# Redesigning a minibinder for a Vibrio TfoX/Sxy protein

The target was a TfoX/Sxy family DNA transformation protein from Vibrio.

Target sequence: MTVDSTYSESKELLEHYQVHVDYFCKALDNAKVRSQFGCFAIYVDERPVVFLVRGEVFYRLSEEQLKSIPETSRHQLKQSLRHNRCRHQNYHRVDVDYRSEAAIKIIKDSLKSWTTKPQRIVSENRIKDMPNMRLCHERMLKKIGITTPIEMRQNTTEEIMKSLFKGDMEPILMLQLALYIEGAIKVEHWSLIPHERREELSKFINSKCHVFVN

Starting binder: GETAEIIEKIIEKLMPFIEKNDDDGEPGEISEEDKEKLIKLLDELGEKSDSPDIKIAARIIKKALKNDFDSDFREFVLEYARDLLIFEFYKEQ

All structures and binding outcomes here were predicted by a model, and none was measured in an experiment.

## F87Y and Y90K

On binder helix 4, F87 rested against target G38, and Y90 against target R54. The variant scored below the starting binder, which remained the working design. The pose shifted, Y87 met target L81, and K90 only grazed target Q79. Losing the ring at 90 may have hurt, though the changes were not separated.

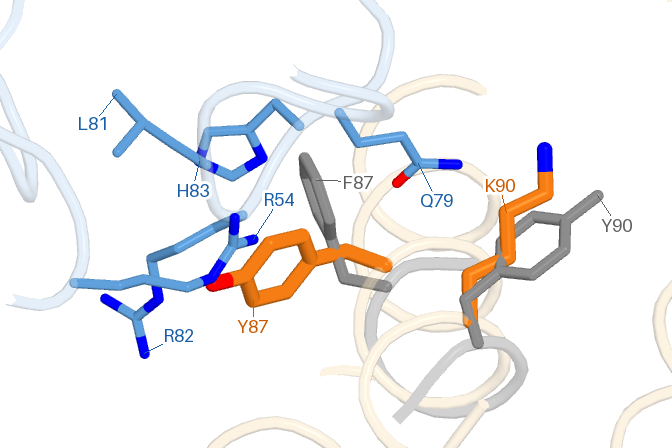
F87Y and Y90K near target R54, Q79 and L81, with the old binder overlaid on the new pose, old side chains gray, new ones orange and target residues blue. Throughout, dashed lines are the polar contacts of just the one model drawn; the text follows the consensus of the predictions, so the two can differ.

## F69L, F73I and F89A

Binder loop residue F69 touched target M169. On helix 4, F73 met target M140, M169 and L173, and F89 met target S80 and L81. Replacing all three scored about level with the working design. I73 kept only M140, while L69 and A89 had no stable partners, suggesting that these rings were dispensable.

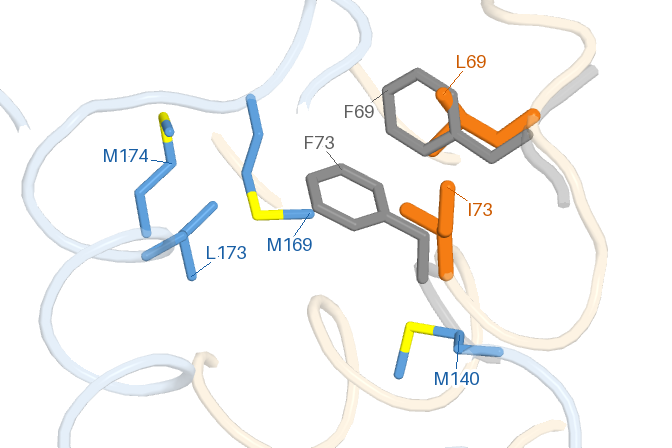
F69L and F73I beside target M140, M169 and L173.

## D72E and R82H

In binder helix 4, D72 touched target M140 and formed salt bridges with R139 and K143. Binder R82 lay against target F37, near the like-charged R134. This pair scored below the working design. In a shifted pose, E72 lost the R139 bridge and H82 made no lasting contact. The shorter aspartate may have fitted better between two positive partners.

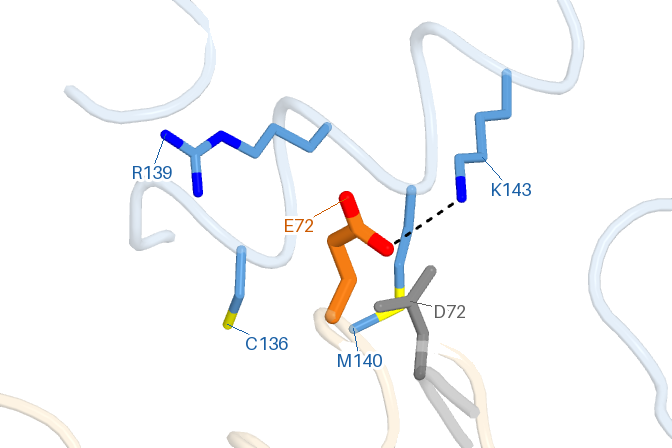
D72E with target R139, M140 and K143.

## I11Q and E79D

I11, on binder helix 1, touched target L81, while E79 on helix 4 packed against target R134 and paired with its charge. The result fell below the working design. The binder moved, Q11 barely reached L81, and D79 kept the bridge without the packing. Either loss of close contact could have been responsible.

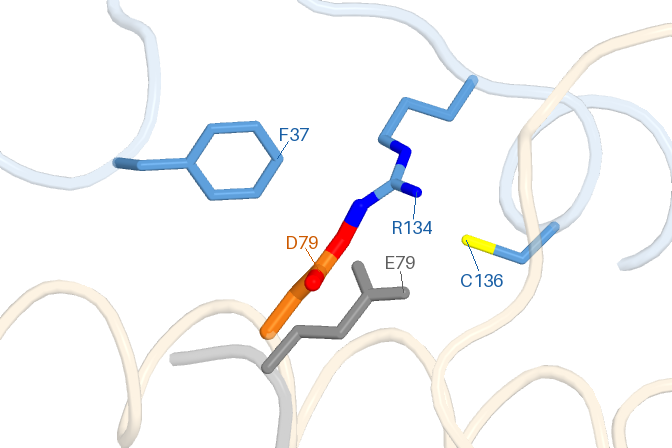
E79D near target F37, R134 and C136.

## F73M and Y90R

Binder F73 sat against target M140, M169 and L173, and Y90 against target R54. This variant scored below the working design. As the pose shifted, M73 lost L173, while R90 still touched R54 and hydrogen-bonded to target Y17. Placing a positive charge beside R54 may have outweighed that new bond.

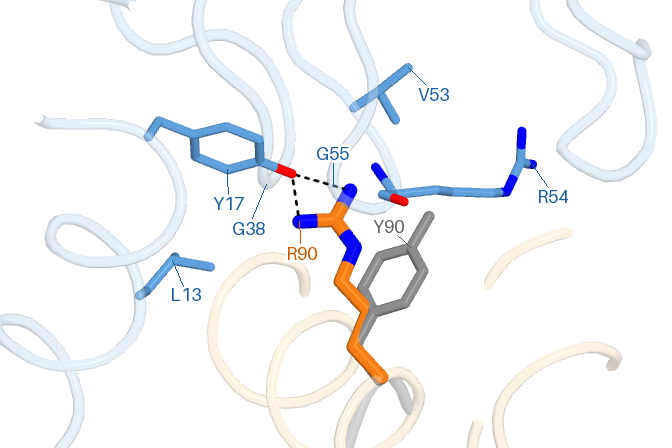
Y90R near target Y17, V53 and R54, with the old binder overlaid on the new pose.

## E75I and D83H

Two acids on binder helix 4 formed salt bridges, E75 with target R139 and D83 with target R134, while touching target C136 and F37 respectively. Their replacement scored roughly even with the working design. Both new residues kept the packing and lost the bridges, which therefore seemed to contribute little.

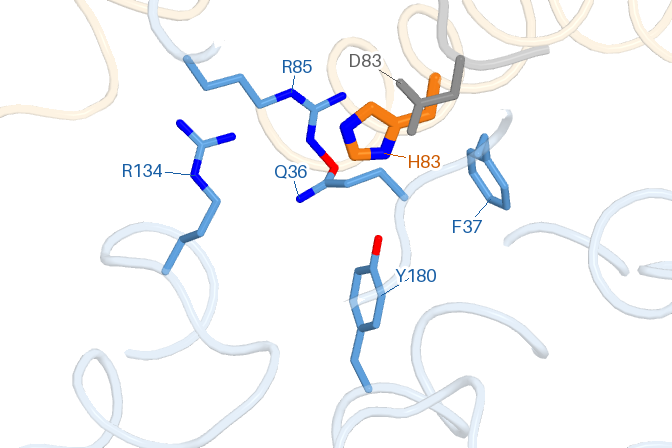
D83H beside target F37 and R134.

## V77L and D83L

Midway along binder helix 4, V77 touched target L173, and D83 met target F37 and R134. The two leucines scored far below the working design. Binder L77 added target M169, L83 traded its bridge for contact with target H83, and the pose shifted. Since the previous variant had tolerated losing D83, crowding at 77 was a plausible cause.

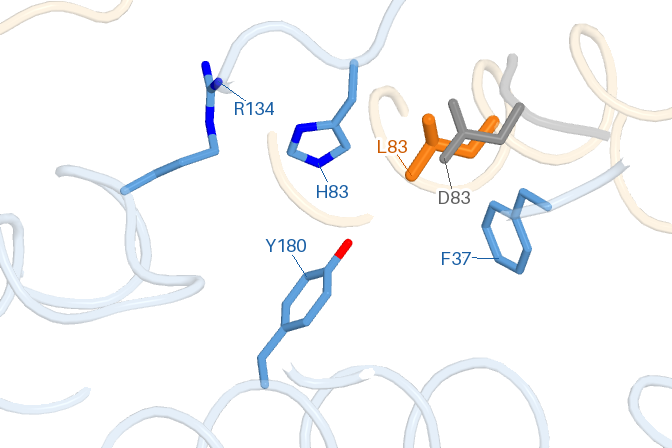
D83L among target F37, H83 and R134.

## E8D, E79P and F89E

E8, on binder helix 1, touched target L81. On helix 4, E79 bridged to target R134 and F89 lay on target S80 and L81. Together the changes scored below the working design. In the altered pose, D8 and E89 both paired with target R82, but P79 lost R134. Proline lacks a backbone hydrogen-bond donor, so it may also have strained the helix.

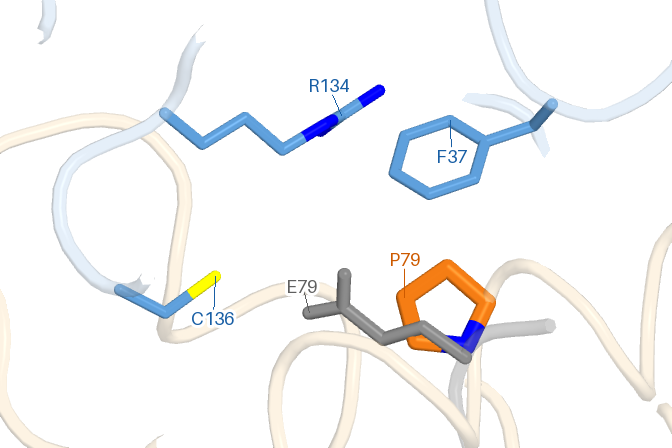
E79P near target R134 and C136.

## Y80M and Y90E

On binder helix 4, Y80 contacted target L173 and Q176, and Y90 leaned on target R54. This variant landed far below the working design. M80 kept both partners, whereas E90 only brushed target V53 and R54. With replacements of either charge now appearing in poorer variants, position 90 seemed to need its ring, although losing Y80 could also have mattered.

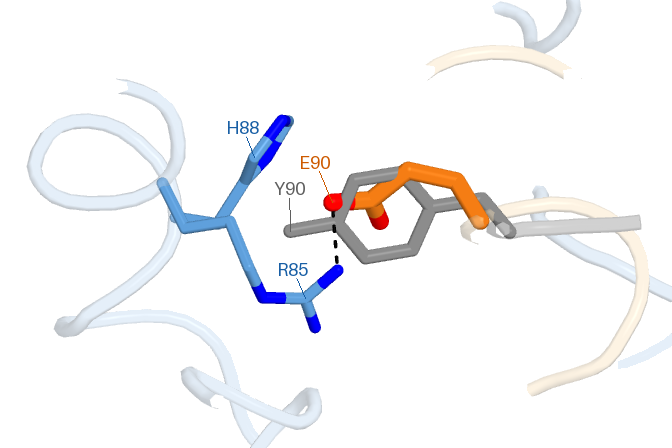
Y90E with target R85 and H88, the old binder overlaid on the new pose.

## D83M and F87Q

Binder D83 met target F37 and R134, and F87, a turn away, touched target G38. The pair scored about the same as the working design. M83 reached target W190 instead, while Q87 stayed on G38. Position 87 apparently did not require an aromatic side chain.

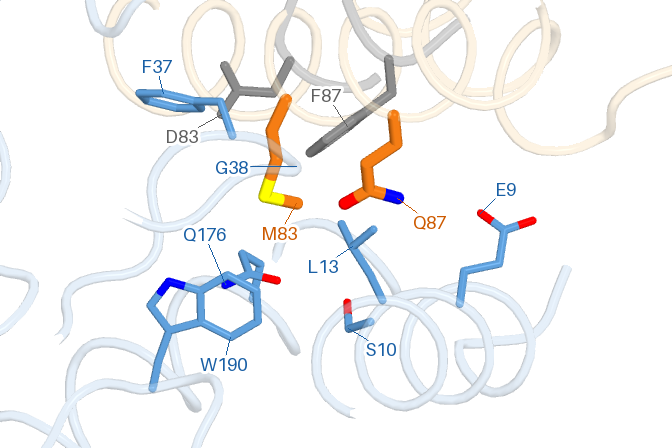
D83M and F87Q near target F37, G38 and W190.

## E19D, R59M and F76L

E19 on binder helix 1 grazed target H83, and R59 on helix 3 bridged to target E170. F76 on helix 4 nestled among target H137, M140, L173, L177 and Y180. The variant scored far below the working design. No reliable pose emerged, so contacts could not explain the drop. An underfilled pocket at 76 and a lost bridge at 59 were both candidates.

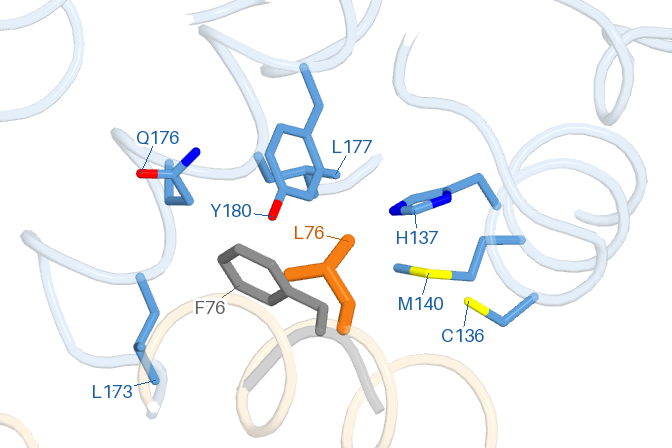
F76L with target H137, M140, L173, L177 and Y180.

## D53I and F87Q

D53, on binder helix 3, had no consistent target partner, and F87 touched target G38. This variant scored above the working design and replaced it. I53 packed against target L13, and Q87 hydrogen-bonded to the backbone of G38. F87Q had brought no gain alongside D83M, hinting that the new hydrophobic contact mattered, but neither change was tested alone.

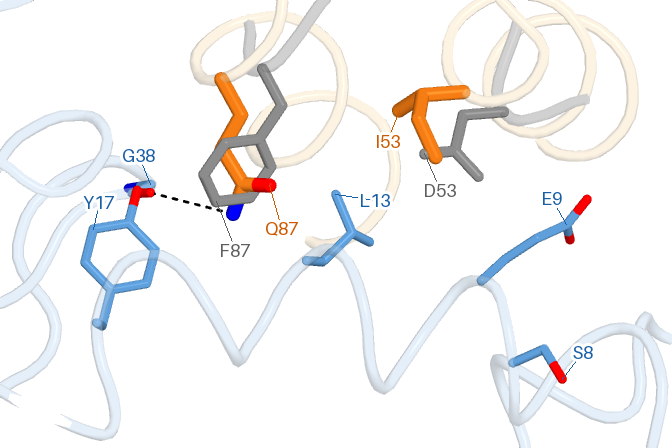
D53I and F87Q near target L13, Y17 and G38.

## V77A and K91A

Binder V77 now touched target M169 and L173, while K91, near the end of helix 4, sat close to the positive target R54. The two alanines scored above the working design and were carried forward. A77 kept L173, and A91 settled against R54. Relief of charge repulsion may have helped, as may less bulk at 77, consistent with the earlier V77L variant.

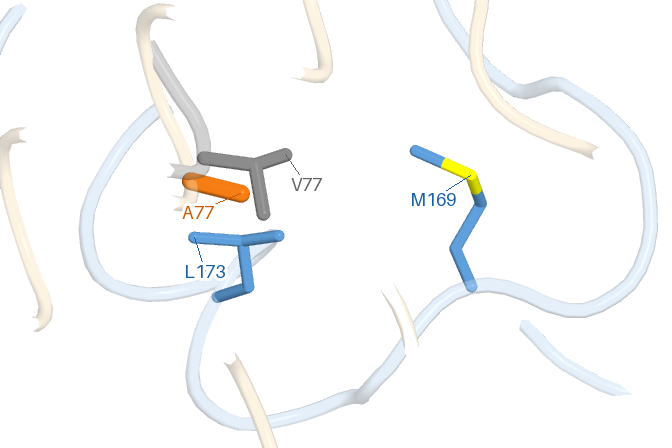
V77A beside target M169 and L173.

## F73M and E75V

Binder F73 contacted target M140, K166, M169 and M174, while E75 touched target C136 and bridged to R139. The variant scored on a par with the working design and was not kept. M73 retained all three methionines, and V75 held C136 without the bridge. Hydrophobic contact seemed sufficient at both positions.

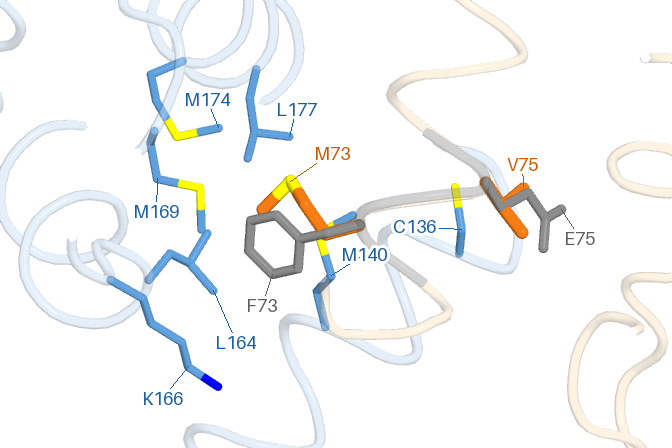
F73M and E75V among target C136, M140, M169 and M174.

## D70S, R74K and E75V

Binder loop residue D70 bridged to target K143 and K166. On helix 4, R74 had no regular partner, and E75 met target C136 and R139. Scoring above the working design, this variant took its place. Neither S70 nor K74 steadily touched the target, and V75 kept C136. Elsewhere, binder D22 gained a bridge to target R134, and D72 reached target C136. The contacts offered no clear explanation for the gain.

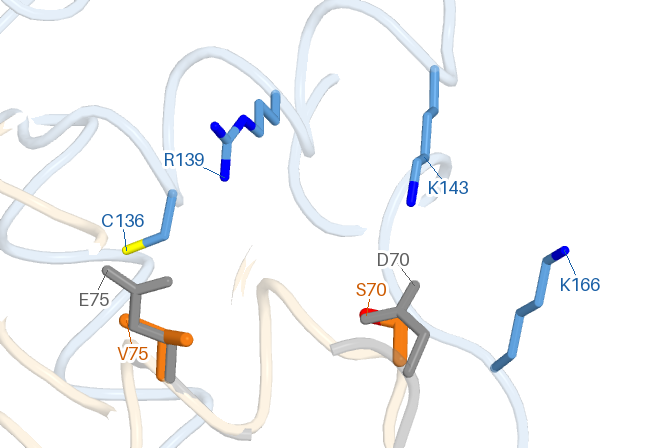
D70S and E75V near target C136, R139, K143 and K166.

## The final design and what this target wants

The best design carried D53I, D70S, R74K, E75V, V77A, F87Q and K91A. It scored far above the start, with a confidently predicted interface.

Final binder: GETAEIIEKIIEKLMPFIEKNDDDGEPGEISEEDKEKLIKLLDELGEKSDSPIIKIAARIIKKALKNDFSSDFKVFALEYARDLLIQEFYAEQ

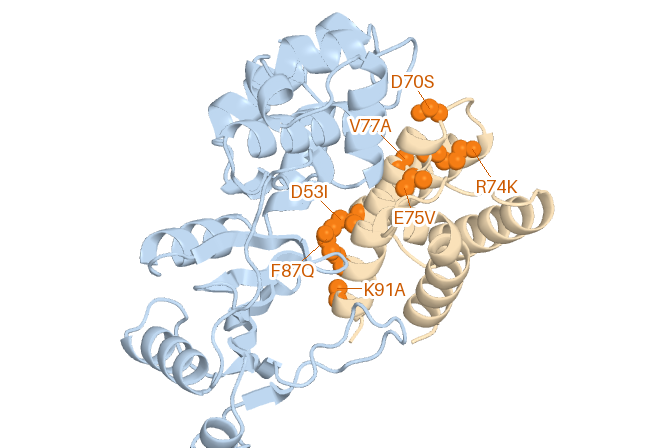
The final complex, with the target pale blue, the binder pale orange and side chains that differ from the start as orange spheres.

The predictions favored an interface built around binder helix 4, with aromatics retained at three positions. In the final model, F76 sat among target H137, L173, Q176, L177 and Y180. Y80 touched target L13 and hydrogen-bonded to Q176, and Y90 lay against target C39, V53 and L77. Every variant replacing one of these rings fell below the working design, as did those altering D72, paired with target R139 and K143, or E79, paired with target R134. Because changes always came in groups, individual roles remained inferences.

Around that core, the predictions favored a hydrophobic residue at binder 53 facing target L13, a hydrogen-bonding amide at 87 for the target G38 backbone, and small, uncharged side chains at 77 and 91. Binder positions 73 and 75 accepted nonaromatic hydrophobic residues, and the salt bridges from 70, 75 and 83 appeared optional.

The predictions argued against added bulk at binder 77, a charged residue at 90, a longer acid at 72, a shorter acid or proline at 79, and positive charge beside target R54.